The site on the bacterial ribonuclease VapC posed a problem of mixed chemistry. It was a largely helical surface where leucine, isoleucine, valine and tyrosine side chains lay among acids, bases and other polar groups. A binder had to cover the greasy parts while leaving each polar group either a partner or access to water.

The target sequence was: MSDKYFLDTNIFVYSYDRSAKAKRSRAQELIESALQTHRGVISTQVLQEFLNVSTTKFAKRLTTHDSYRYLDSVLAPLCEVFPSVALYRSALELREETRYSFYDSLIIAAALHAGCTTLYSEDLRDGHNVRGLRIRDPFPGSV

The starting design was a minibinder of 65 residues: MSFEEKARELAREYYESGTESFEALYRRLWRWARSSGVSSLSEEEVEEEFAVYVLRIIWEGADED

Folding the sequences together gives this model.
């Protein structure tokens, strides 16, 4: 598989979810593959969202010690899309086109900007195709 | 010593001490692997593998207690 893909924030959240074993395992697989192949990427939005959620919302919150290492060794290497006027303009256009929220449209814009063909997200419509980007729920068998 | 054993050792060192940067550690692993003849991985491939070893240590720590 040589296609580039984008990982939404919940992938990283599920990689820590001890109560949802199948989702955790699948999320961990996706993140490891992203690191090993350079095929999976994120944006600063995903990076920011994960750091916030993992330090404020997790039942067992990431320590500052782990957060620094996670940032440097995992998030930074995967992060290819950074803020720009062009990115925000694209997000506004996509919001109009898709009727997703601004922040969901910004994720889609980032995936398109990075040249991804797949966006892995649990929260967006599985199977939706936006300008050649296929949105996929990576957990299709979970209930 | 295998590549995997050394990678794990350096990843643990990085995780526990934090005195050297992530880049410094994976480059140290890459140089060691080349000089030892235990791996033909490029520097980029070593970075990619090293990141996974660090991530697994972080996940292990999150699962403990």

Every structure and binding outcome described here was predicted by computation, and none was measured in an assay.

In the starting model, the binder's third helix supplied most of the interface. Its Val52, Leu55, Ile58 and Trp59 lay across a surface that included the target's Tyr16, Leu35, Tyr70 and Val74, while Arg56 and Asp63 formed salt bridges with the target's Glu32 and Arg24. From the first helix, Tyr14 and Tyr15 reached the area around the target's Arg69. Each variant was made from the best design so far, called the baseline, and compared with it.

The substitution A51S, in the binder's third helix, was predicted to strengthen binding. Alanine had rested against the target's Leu35. Serine kept that contact and added a hydrogen bond to the backbone of the target's Ser73. The likely benefit was that a hydroxyl could satisfy a backbone polar group while adding very little bulk. Ser51 became part of the baseline.

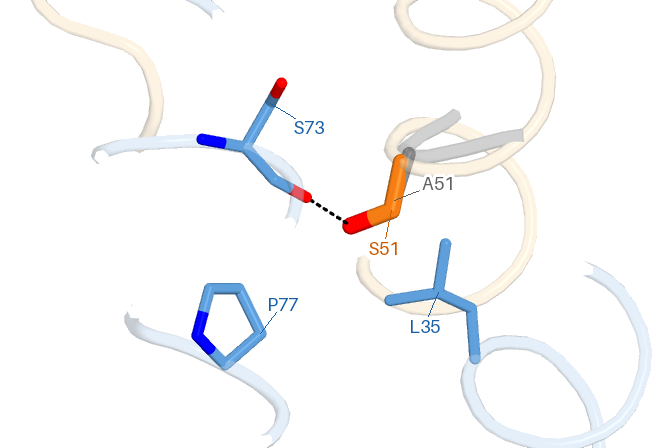
A51S beside the target's Leu35, Ser73 and Pro77, with the old side chain in gray, the new one in orange and target residues in blue. These views use one predicted model apiece and draw its polar contacts as dashes; the text goes by what most predictions agree on, which may be fewer bonds.

With E48R, a turn earlier on the same helix, the modelled interface improved. In the baseline, glutamate had leaned only on the target's Gln36. Arginine spread across Leu35, Gln36 and His38 and formed a hydrogen bond to the backbone of Gln36. Its long, flexible chain may have suited this edge of the site, although removing a negative charge could have mattered as much. Arg48 was carried forward.

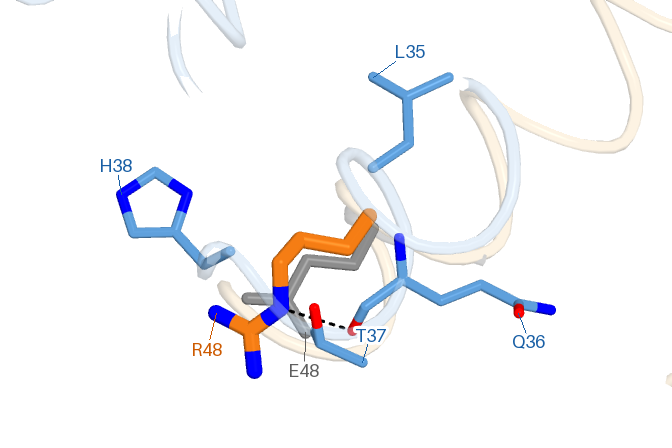
E48R with the target's Leu35, Gln36, Thr37 and His38.

Placing valine at that position, R48V, was predicted to be severely damaging. Valine still touched the target's Gln36 and His38, but it lost Leu35 and the backbone hydrogen bond, and farther along the helix the binder's Ile58 lost contact with the target's Asp66. Valine branches close to the backbone, is poorly suited to helices and has no polar tip, any of which could have contributed. Arginine stayed.

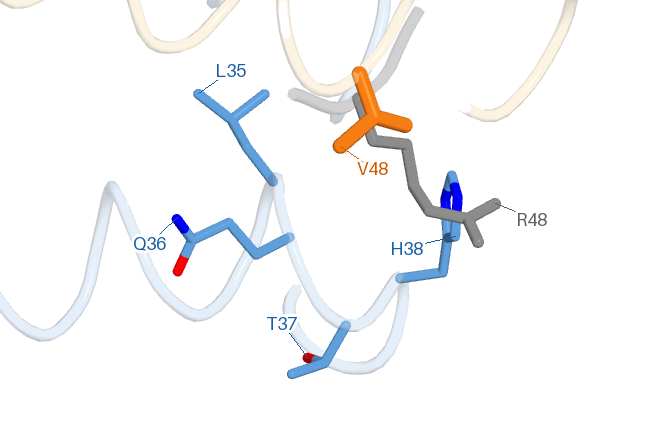
R48V alongside the target's Leu35, Gln36, Thr37 and His38.

I58L, farther along the third helix, was predicted to be advantageous. Leucine lay against the same target residues as isoleucine had: Asp66, Arg69 and Tyr70. The differences appeared elsewhere. The binder's Trp59 gained a hydrogen bond to the target's Ser15, and its terminal Asp65 gained a salt bridge with the target's Arg18, while the backbone of its Ala62 lost a hydrogen bond to the target's Lys60. Moving the side chain's branch point outward may have let the end of the helix settle more comfortably. The baseline now held Arg48, Ser51 and Leu58.

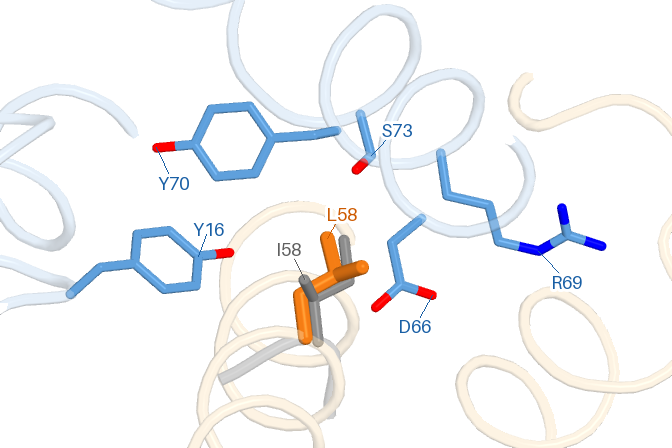
I58L among the target's Tyr16, Asp66, Arg69, Tyr70 and Ser73.

The reversal R48E was predicted to weaken binding. Glutamate kept contact with the target's Gln36 and His38 and even formed a hydrogen bond to His38, but it did not reach Leu35. Arginine had now come out ahead of glutamate in two backgrounds, which suggested that a negative charge was unwelcome on this already acidic stretch of the binder. The variant was set aside.

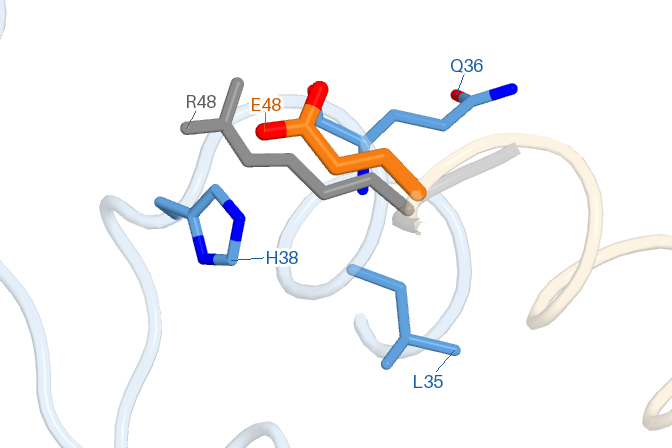
R48E next to the target's Leu35, Gln36 and His38.

A7G, in the binder's first helix, left predicted binding essentially unchanged. Neither alanine nor glycine made any lasting contact with the target. Glycine usually costs a helix some stability, but no such cost showed in this outcome. The baseline kept Ala7.

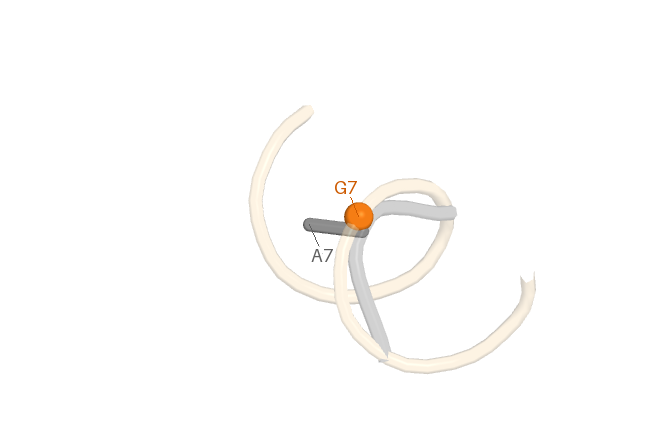
A7G, with no target residue near enough to be drawn.

At the other end of that helix, E16N was predicted to be tolerated, with no real gain or loss. Glutamate had only grazed the target's His65, and asparagine found no steady partner. The backbone of the binder's neighbouring Ser17 picked up a hydrogen bond to the target's Arg69, but this brought no evident benefit, and the substitution was not kept.

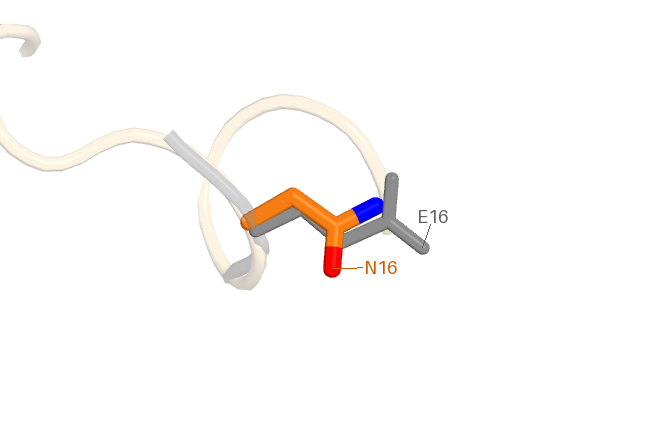
E16N, with no target residue within drawing range.

The modelled interface neither improved nor deteriorated with S40D. This position sat in the loop between the binder's second and third helices, where neither serine nor aspartate engaged the target. The added charge presumably stayed in water, and the baseline remained as it was.

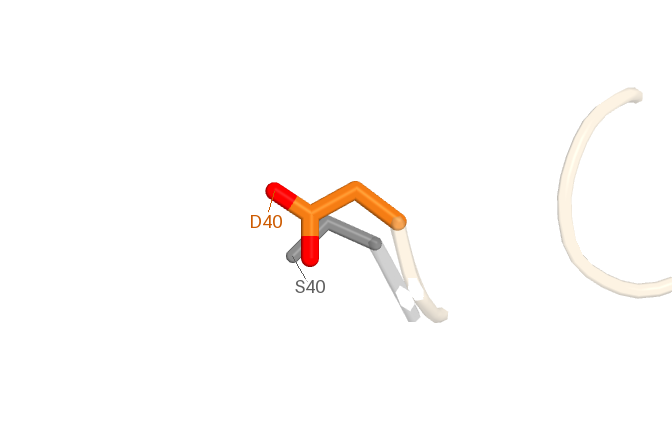
S40D, with no target residue close enough to appear.

Returning position 51 to alanine with S51A was predicted to weaken binding. The contact with the target's Leu35 survived, but the hydrogen bond to the backbone of Ser73 disappeared with the hydroxyl. A new bond from the backbone of the binder's Asp63 to the target's Arg18 did not make up the difference. This mirrored the earlier A51S result and supported the idea that the hydroxyl was useful, and Ser51 was retained.

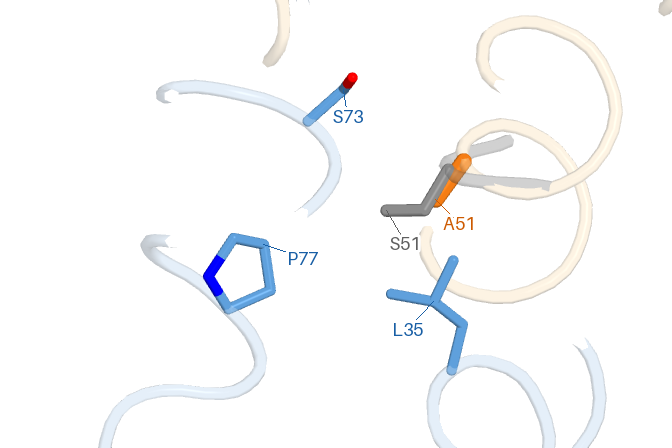
S51A with the target's Leu35, Ser73 and Pro77.

E64K, a charge reversal in the binder's tail, was predicted to be neutral. Both glutamate and lysine formed a hydrogen bond to the target's Lys60 through their backbone. A contact made by the main chain can survive a change of side chain, which probably explained the indifference to charge. Glu64 stayed in the baseline.

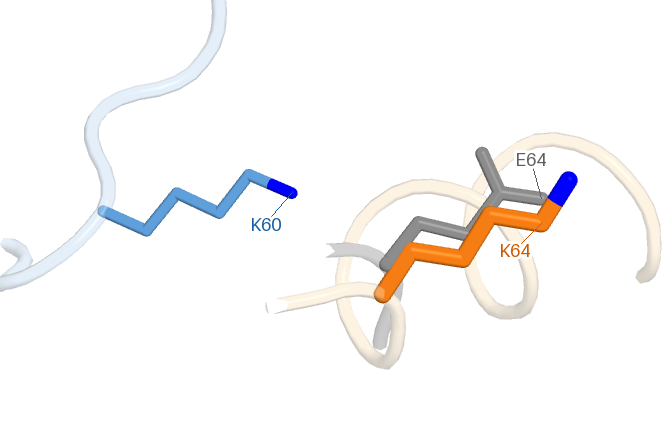
E64K near the target's Lys60.

F22D, in the binder's second helix, made little difference to predicted binding. The phenylalanine ring had lain against the target's Asp72 and Ser73, whereas aspartate had no stable contact, and the binder's Arg48 also slipped off the target's Leu35. Meanwhile the target's Arg69 gained hydrogen bonds with the binder's Ser17 and the backbones of its Tyr14 and Thr19. Those polar contacts may have offset the lost packing. The variant was not adopted.

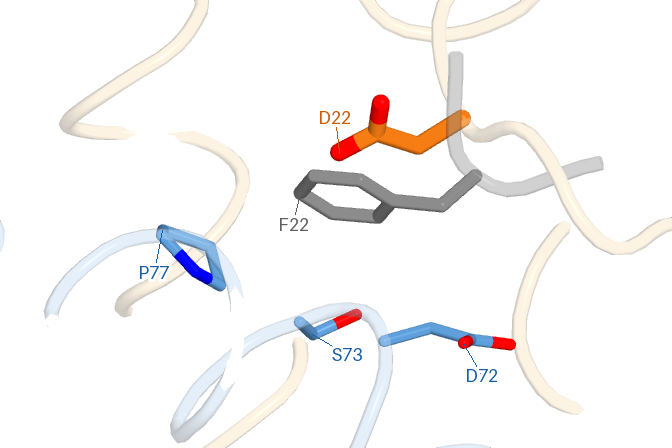
F22D beside the target's Asp72, Ser73 and Pro77.

Shortening an acid in the third helix, E49D, was predicted to be tolerated without being advantageous. Both side chains merely brushed the target's Gln36. With the charge preserved and so little contact at stake, there was apparently not much to change, and Glu49 remained.

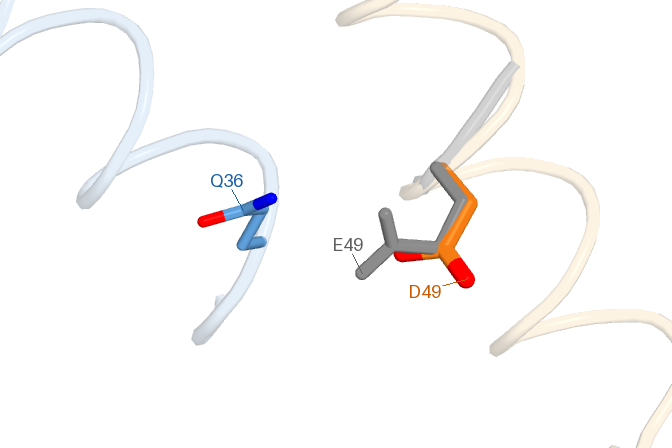
E49D near the target's Gln36.

With V54F, in the middle of the third helix, the modelled interface deteriorated sharply. Valine had sat against the target's Ser73. Phenylalanine reached Arg69 as well, and the backbone of the binder's Tyr14 gained a hydrogen bond to that arginine. However, the binder's Tyr15 lost its packing and backbone hydrogen bond with the target's His65, along with its hydrogen bond to Asp66. The large ring seemed to have disturbed the seating of the first helix, so that extra contact at one position came at a heavy price at another. Val54 was kept.

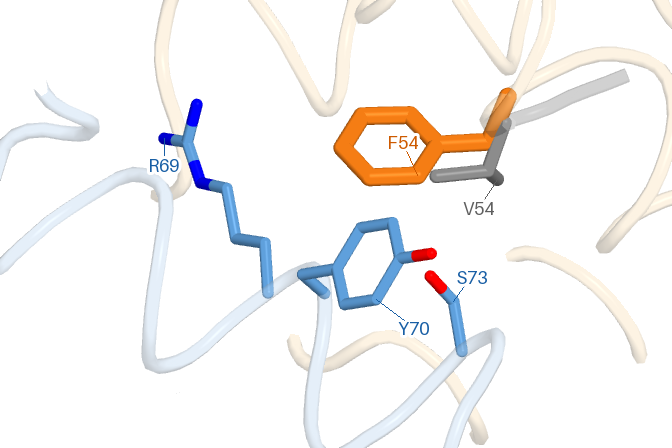
V54F with the target's Arg69, Tyr70 and Ser73.

G61N, near the end of the third helix, left the modelled interface about as good as before. The backbone hydrogen bond to the target's Lys60 persisted, and the backbone of the binder's Asp63 gained one to the target's Arg18. There appeared to be room for a side chain here but no reward for this one, so glycine stayed.

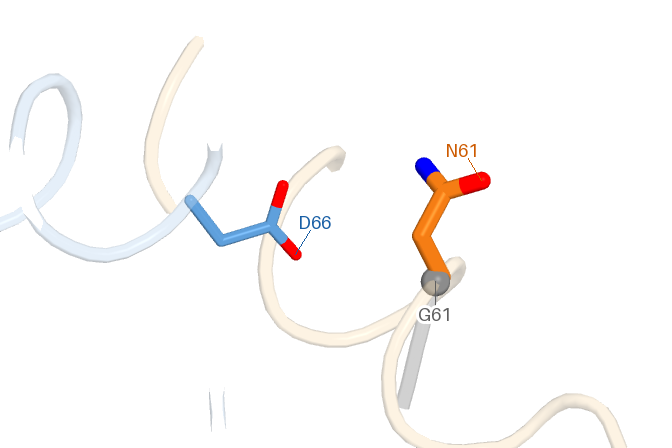
G61N next to the target's Asp66.

R48N was predicted neither to strengthen nor to weaken binding. Asparagine gave up arginine's packing against the target's Leu35 and His38, stayed against Gln36 and formed a hydrogen bond to His38. This implied that position 48 did not require a positive charge or a contact with Leu35. Glutamate had also bonded to His38 yet fared worse, which pointed to its charge as the likely liability. The baseline kept arginine.

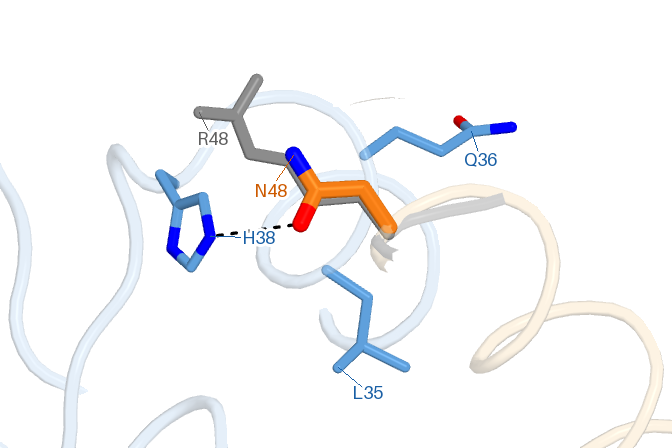
R48N alongside the target's Leu35, Gln36 and His38.

W59R, in the third helix, was predicted to be damaging. Tryptophan had covered the target's Ser15, Tyr16, Gln28 and Glu32 and formed a hydrogen bond to Ser15. Arginine kept the packing with Gln28 and made a salt bridge with Glu32, but it let go of Ser15 and Tyr16, and the backbone of the binder's Glu64 lost its bond to the target's Lys60. A charge pair with Glu32, already partnered by the binder's Arg56, was probably a poor exchange for a broad aromatic ring. Trp59 remained.

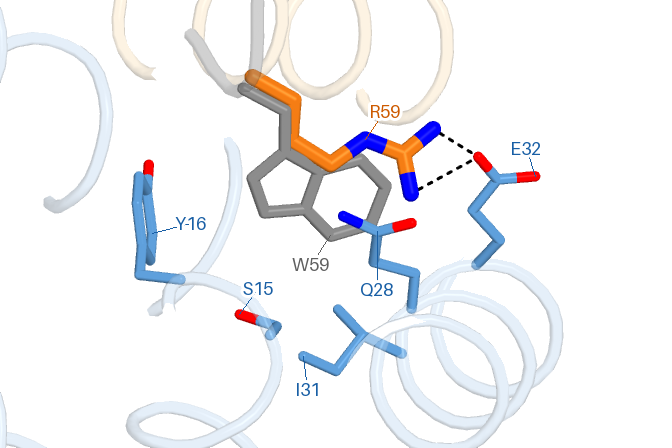
W59R among the target's Ser15, Tyr16, Gln28, Ile31 and Glu32.

S51T was predicted to weaken binding greatly. Threonine still touched the target's Leu35 but, despite having a hydroxyl, made no hydrogen bond to the backbone of Ser73. The binder's Val52 also lost contact with the target's Leu35, as did its Phe22 with the target's Asp72. Alanine had lacked the same hydrogen bond at a smaller cost, so threonine's extra methyl group probably crowded a tight spot and shifted the surrounding packing. Serine kept its place.

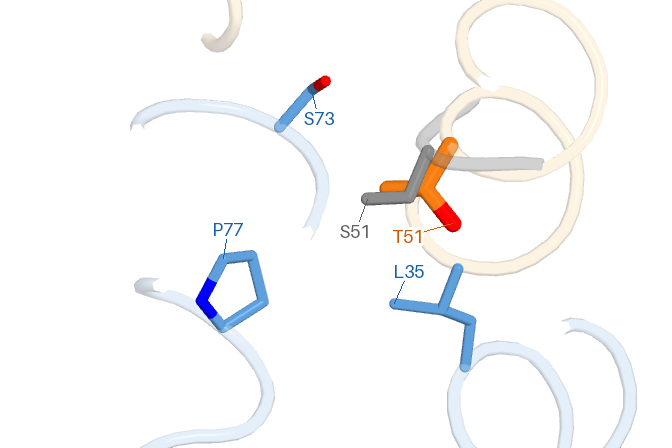
S51T beside the target's Leu35, Ser73 and Pro77.

With R48S, predicted binding held roughly level. Serine replaced arginine's packing with hydrogen bonds to the target's His38 and the backbone of Leu35, while the binder's Glu44 gained both packing and a hydrogen bond with His38. As with asparagine, a small neutral polar residue seemed able to do the job by other means. The baseline was left unchanged.

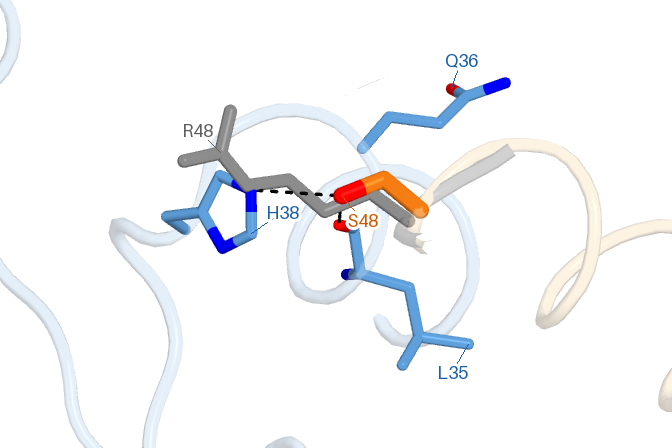
R48S with the target's Leu35, Gln36 and His38.

The best design overall combined E48R, A51S and I58L, all in the third helix. It was predicted to bind far more strongly than the starting design, and its interface was modelled with confidence.

Its sequence was: MSFEEKARELAREYYESGTESFEALYRRLWRWARSSGVSSLSEEEVEREFSVYVLRILWEGADED

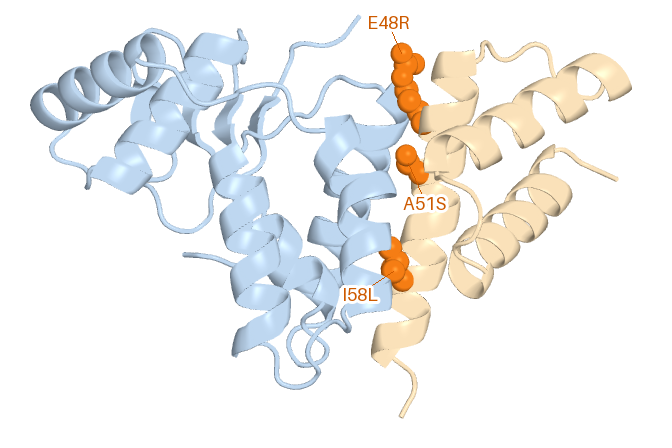
The whole final complex, with the target in pale blue, the binder in pale orange and the side chains changed by E48R, A51S and I58L as orange spheres.

The predictions favored a binder whose third helix fitted closely against VapC, with side chains of carefully matched shape. Position 51 did best with serine, which bonded to the backbone of the target's Ser73 in what seemed a confined space. Position 54 preferred compact valine to phenylalanine, position 58 preferred leucine to isoleucine, and position 59 preferred a tryptophan spanning the target's Ser15, Tyr16, Gln28 and Glu32. Position 48, beside the target's Gln36 and His38, accepted polar residues without a negative charge, with arginine, asparagine and serine about equal. The binder's Tyr14, Tyr15, Val52 and Leu55 supplied further packing, and its Arg56, Asp63 and Asp65 supplied salt bridges, although none of these was varied, so their importance was inferred from contacts alone.

The substitutions to avoid, according to the predictions, were valine at 48, threonine at 51 and phenylalanine at 54 above all, followed by glutamate at 48, alanine at 51 and arginine at 59. Positions that hardly met the target, or met it only through their backbone, tolerated the changes tried, as did Phe22. Across this site, the models favored preserving the fit of the surrounding residues over gaining a new contact at their expense.